The target is a PilZ domain-containing protein from Clostridium: MMITLKKPEKFTKIQRRNFVRVYFLSNILFAVIGNKNGLLDINEDEITFDSGYALDLSAGGIRLSATRDLYLGDIIMMNIPVKEENLSLKGKVVRVEKDENNKGIYGICFIDIDNKTVDKIMRILFQIMREQRKLGIEGD

The starting design is a 64-residue minibinder: MRRRRRRRRKKKKMKRLKKKLYKKKAKALSKIIKNSGGASAEEIRERVKAAESLLENLVKFLAQ

All structures and outcomes here are model predictions, and none comes from an experiment.

The site centres on target strands bearing Leu29, Phe30, Met77 and Asn79, together with the loop residue Phe49. The binder's second helix lays Leu54, Leu58 and Phe61 across this largely hydrophobic surface, while its first helix runs beside target residues Ile42 to Glu46, an acidic stretch. Each mutant is built on and compared with the best design so far, called the incumbent.

## Mutant 1

Lys20Gln/Leu54Tyr is predicted to be damaging. In the incumbent, binder Lys20 hydrogen-bonds to the backbone of target Asn43, and binder Leu54 nestles among target Leu29, Phe30, Phe49 and Met77 to Asn79. The mutant cannot be placed reliably, so its contacts are unknown, but burying a tyrosine hydroxyl here may be costly.

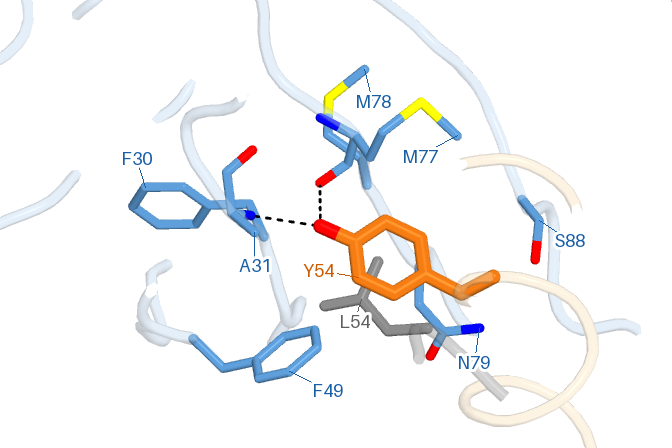
Leu54Tyr is shown with the old side chain gray, the new one orange, and target residues including Phe30, Phe49 and Met77 blue. Only one of the repeated predictions is pictured each time, with dashes for its possible hydrogen bonds; the text goes by what most predictions agree on, which may be fewer bonds.

## Mutant 2

The predicted effect of Leu21Ile/Asn57Arg is negative. Binder Leu21 normally rests on target Ile42, and binder Asn57 hydrogen-bonds to target Ser88. No dependable pose emerges. Arginine may be too long to keep that bond, or isoleucine's branching may suit the first helix poorly.

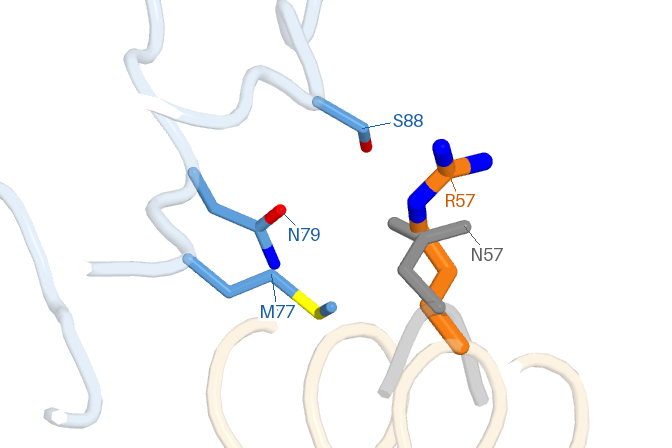
Asn57Arg appears beside target Met77, Asn79 and Ser88.

## Mutant 3

Leu17Val/Leu58Tyr has a negative predicted effect. Before mutation, binder Leu17 touches target Ile42, and binder Leu58 sits against target Ile33, Phe49 and Met77. The new arrangement is uncertain, though valine's shorter reach and tyrosine's bulk are both plausible causes.

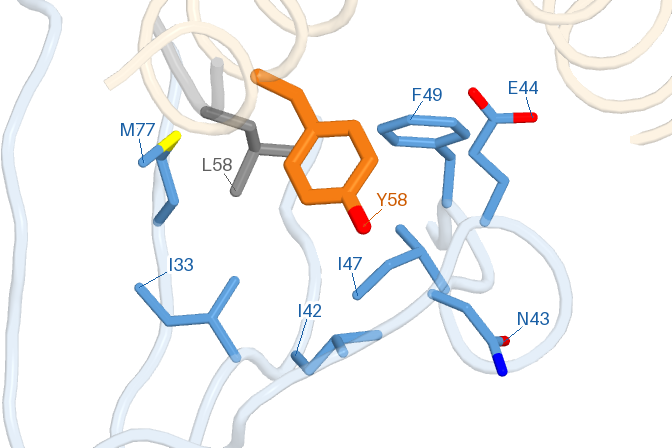
Leu58Tyr is drawn with target residues including Ile33, Ile42, Phe49 and Met77.

## Mutant 4

Together, Leu54Ser/Phe61Trp are predicted to be damaging. Serine probably leaves the hydrophobic space of binder Leu54 unfilled. Tryptophan enlarges binder Phe61, which lies on target Leu39, Met77 and Lys90. Without a trustworthy pose, neither new side chain can be located.

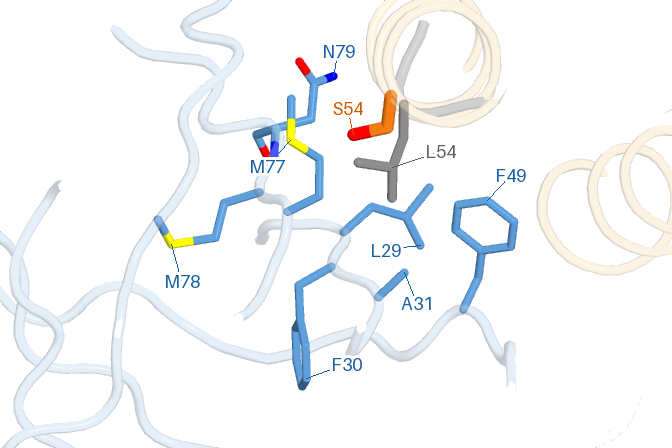
Leu54Ser faces target residues including Leu29, Phe30 and Met77.

## Mutant 5

For Ala51Ile/Asn57Thr, the predicted effect is negative. Binder Ala51 lies against target Phe49, where isoleucine may lack room, and threonine may miss the hydrogen bond that binder Asn57 makes to target Ser88. Both newcomers are beta-branched, which helices tend to disfavor. The mutant's own contacts are unresolved.

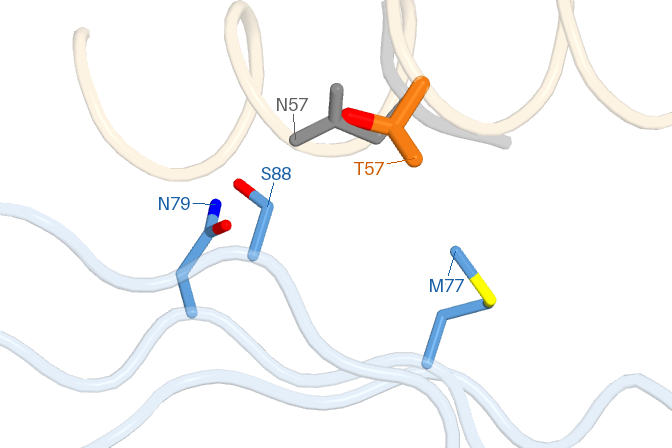
Asn57Thr is shown near target Met77, Asn79 and Ser88.

## Mutant 6

Leu54Lys/Leu62Gly is predicted to be damaging, and its placement is unreliable. Lysine would bring a charge into the hydrophobic centre of the site. Glycine removes the side chain with which binder Leu62 meets target Ile42, and may also fray the helix end.

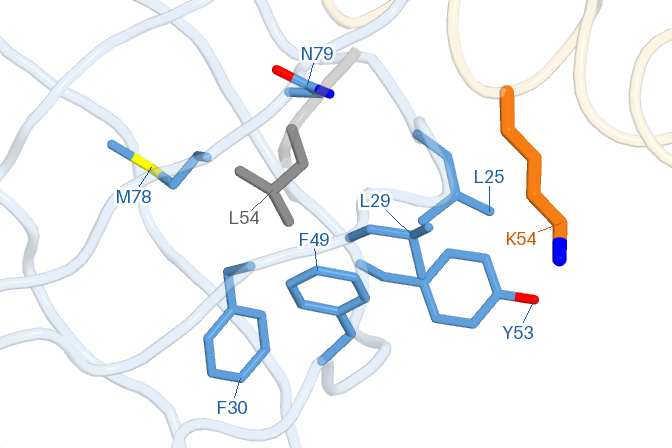
Leu54Lys is laid onto the incumbent's pose, near target Leu29, Phe30 and Phe49.

## Mutant 7

A negative effect is predicted for Lys24Glu/Leu58Tyr. In the incumbent, binder Lys24 hydrogen-bonds to the backbone of target Asp45 and leans on target Glu46. Glutamate cannot donate that bond and may be repelled by these acids. With no credible pose, and tyrosine again replacing binder Leu58, blame cannot be divided.

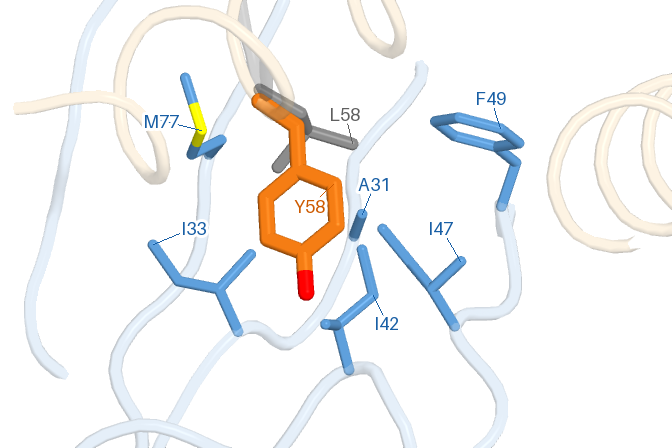
Leu58Tyr appears among target residues including Ile33, Ile47, Phe49 and Met77.

## Mutant 8

The pair Leu54Asn/Phe61Asp is predicted to be damaging. Both original binder residues help cover target Met77, and both replacements are polar. The complex is no longer well defined, plausibly because these side chains gain little by leaving water for a greasy surface.

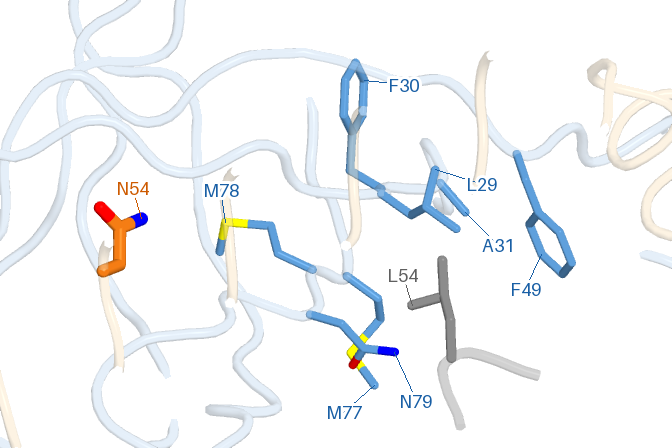
Leu54Asn is overlaid on the incumbent's pose, with target Leu29, Phe49 and Met77 nearby.

## Mutant 9

Lys24Leu/Leu54Phe is predicted to be tolerated, with no clear gain, so the starting design remains the incumbent. Binder Phe54 keeps most of leucine's neighbours, exchanging target Phe49 for Ala31. Binder Leu24 gives up the bond to target Asp45 and only grazes target Ile47 and Phe49.

Elsewhere, binder Leu17 and Leu21 leave target Ile42. Binder Lys20 moves its backbone hydrogen bond from target Asn43 to Ile42, and binder Lys31 gains one to target Phe49. Position 54 seems able to accept a ring, provided it is nonpolar.

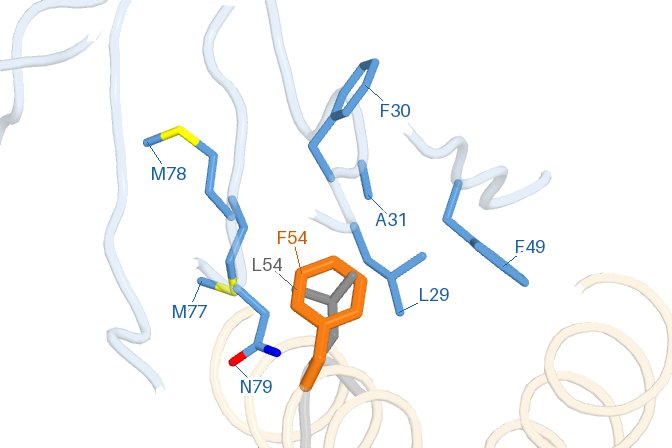
Leu54Phe is drawn with target residues including Leu29, Phe30, Ala31 and Met77.

## Mutant 10

With Lys20Glu/Leu58Phe, the predicted effect is negative. Glutamate replaces the binder's hydrogen-bond donor to target Asn43, putting an acid beside the acidic stretch. Phenylalanine may crowd the space between target Ile33, Phe49 and Met77. Both are inferences, since the mutant has no convincing pose.

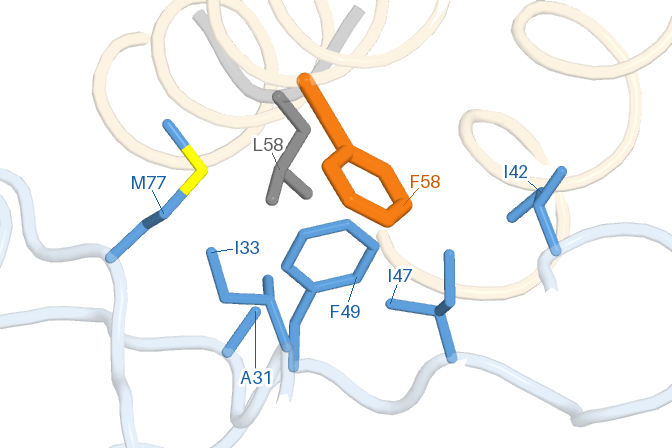
Leu58Phe is shown with target residues including Ile33, Phe49 and Met77.

## Mutant 11

Leu54Asp/Leu58Ile is predicted to be damaging. Both binder leucines contact target Phe49 and Met77, and where their replacements sit is unclear. The cost of burying aspartate could explain the result alone, so it says little about isoleucine.

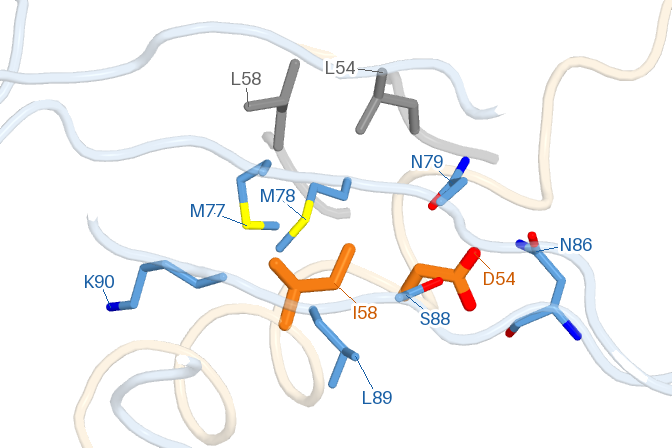
Leu54Asp/Leu58Ile is laid onto the incumbent's pose, beside target residues including Met77, Asn79 and Ser88.

## Mutant 12

Ala51Ile/Phe61Glu carries a negative predicted effect and yields no reliable complex. Isoleucine again adds bulk next to target Phe49. Glutamate removes the binder ring covering target Leu39 and Met77, and any attraction to target Lys90 appears insufficient to rescue the pair.

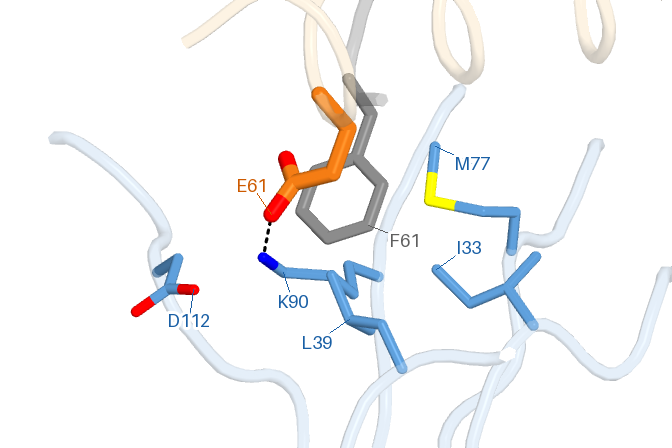
Phe61Glu appears with target Ile33, Leu39, Met77, Lys90 and Asp112.

## Mutant 13

The predicted effect of Ala28Leu/Ser53His is roughly neutral, and the incumbent stays. Binder Leu28 contacts target Phe49 as alanine does, while binder His53 rests against target Asn86 without serine's hydrogen bond. Among other changes, binder Lys20 gains a hydrogen bond to target Asn43, binder Lys24 trades its bond to target Asp45 for contact with Phe49, and binder Lys27 loses its salt bridge to target Glu46. Gains and losses may cancel.

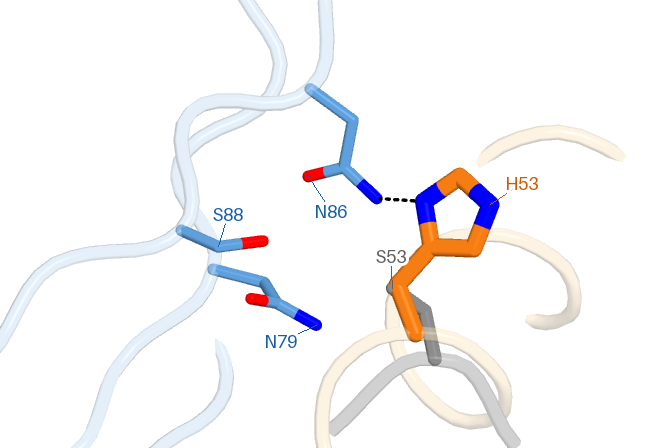
Ser53His is drawn beside target Asn79, Asn86 and Ser88.

## Mutant 14

Leu21Phe/Ile32Met is predicted to be strongly advantageous and becomes the incumbent. The pose shifts, and binder Phe21 lies against target Ile47 and Phe49, whereas leucine meets target Ile42. Binder Ile32 has no steady partner, but Met32 reaches target Asn27, Ile28, Leu29 and Ser51.

Binder Lys20 leaves target Asn43 for salt bridges with Glu44 and Asp45, binder Lys24 adds a hydrogen bond to the backbone of target Ile47, and binder Leu17 releases target Ile42. The first helix probably benefits from engaging more of the hydrophobic surface, although neither mutation can be credited alone.

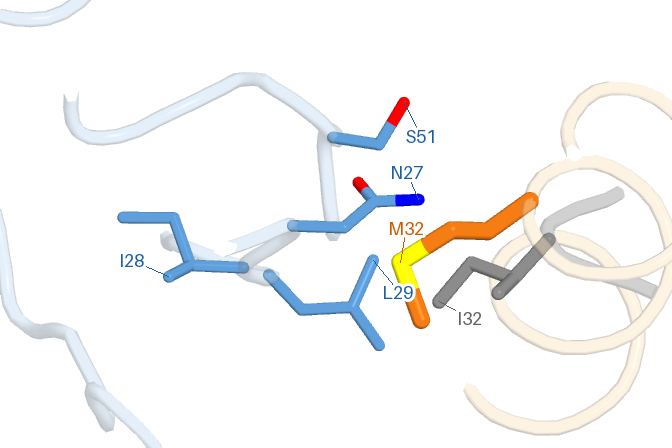
Ile32Met is shown with the old binder laid onto the new pose, beside target Asn27, Ile28, Leu29 and Ser51.

## Mutant 15

Phe21Trp/Met32Leu is predicted to be severely damaging relative to the new incumbent, and its pose is indeterminate. Tryptophan may be too large for phenylalanine's place on target Ile47 and Phe49. Branched leucine may lack methionine's flexible reach toward target Asn27 and Ser51. Hydrophobicity alone seems insufficient at one or both positions.

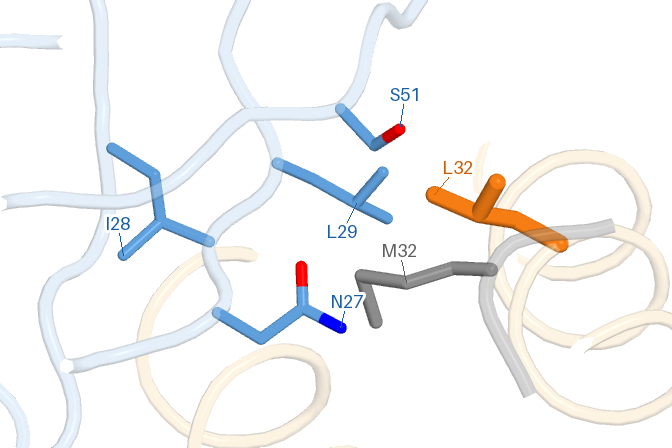
Met32Leu is overlaid on the incumbent's pose, with target Asn27, Ile28, Leu29 and Ser51.

## Mutant 16

The predicted effect of Glu46Ala/Lys49Arg is positive, and both mutations are kept. On the second helix, binder Glu46 only brushes target Pro81 and Glu84, and alanine retains just the light touch on Pro81. Binder residue 49 skims target Asn86 as either lysine or arginine. Meanwhile, binder Ala50 gains packing against target Pro81, and binder Leu54 against target Asn79.

Removing an acid near target Glu84 may ease repulsion, but the mutated residues' faint contacts do not clearly explain the gain.

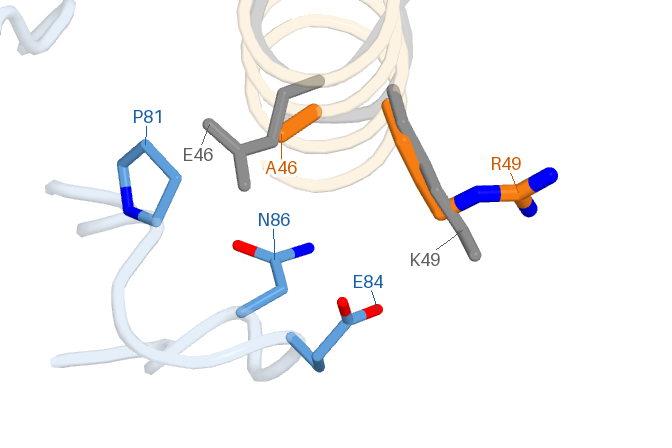
Glu46Ala/Lys49Arg appears with target Pro81, Glu84 and Asn86.

## What the target wants

The best design, predicted to be far better than the start, carries Leu21Phe/Ile32Met/Glu46Ala/Lys49Arg: MRRRRRRRRKKKKMKRLKKKFYKKKAKALSKMIKNSGGASAEEIRARVRAAESLLENLVKFLAQ

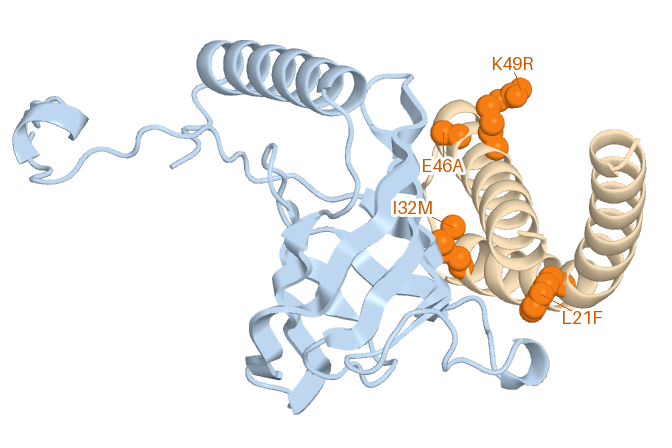
The final complex has the target in pale blue and the binder in pale orange, with side chains that differ from the start as orange spheres.

The predictions favor a hydrophobic face spanning both binder helices. On the second, that means leucine at position 54, or perhaps phenylalanine, over the target strands. Binder Leu58 adjoins target Ile47 and Phe49, and binder Phe61 covers target Ile33, Leu39 and Met77. On the first helix, the favored pairing is Phe21, against target Ile47 and Phe49, with Met32 reaching target Asn27 to Leu29.

Around this core, the favored design offers basic residues to the acidic stretch: binder Arg16 and Lys20 form salt bridges there, while binder Lys24 bonds to the target backbone. Binder Ser53 and Asn57 hydrogen-bond to target Asn86 and Ser88, and binder Ala46 and Arg49 sit at the rim. Binder positions 24, 28 and 53 show some latitude.

Because every mutation comes paired, advice on single positions is tentative. In the binder, the predictions disfavor polar or charged residues at 54, aromatic rings at 58, acids at 20, 24 or 61, isoleucine at 51, arginine or threonine at 57, and exchanging the Phe21 and Met32 pair for tryptophan and leucine.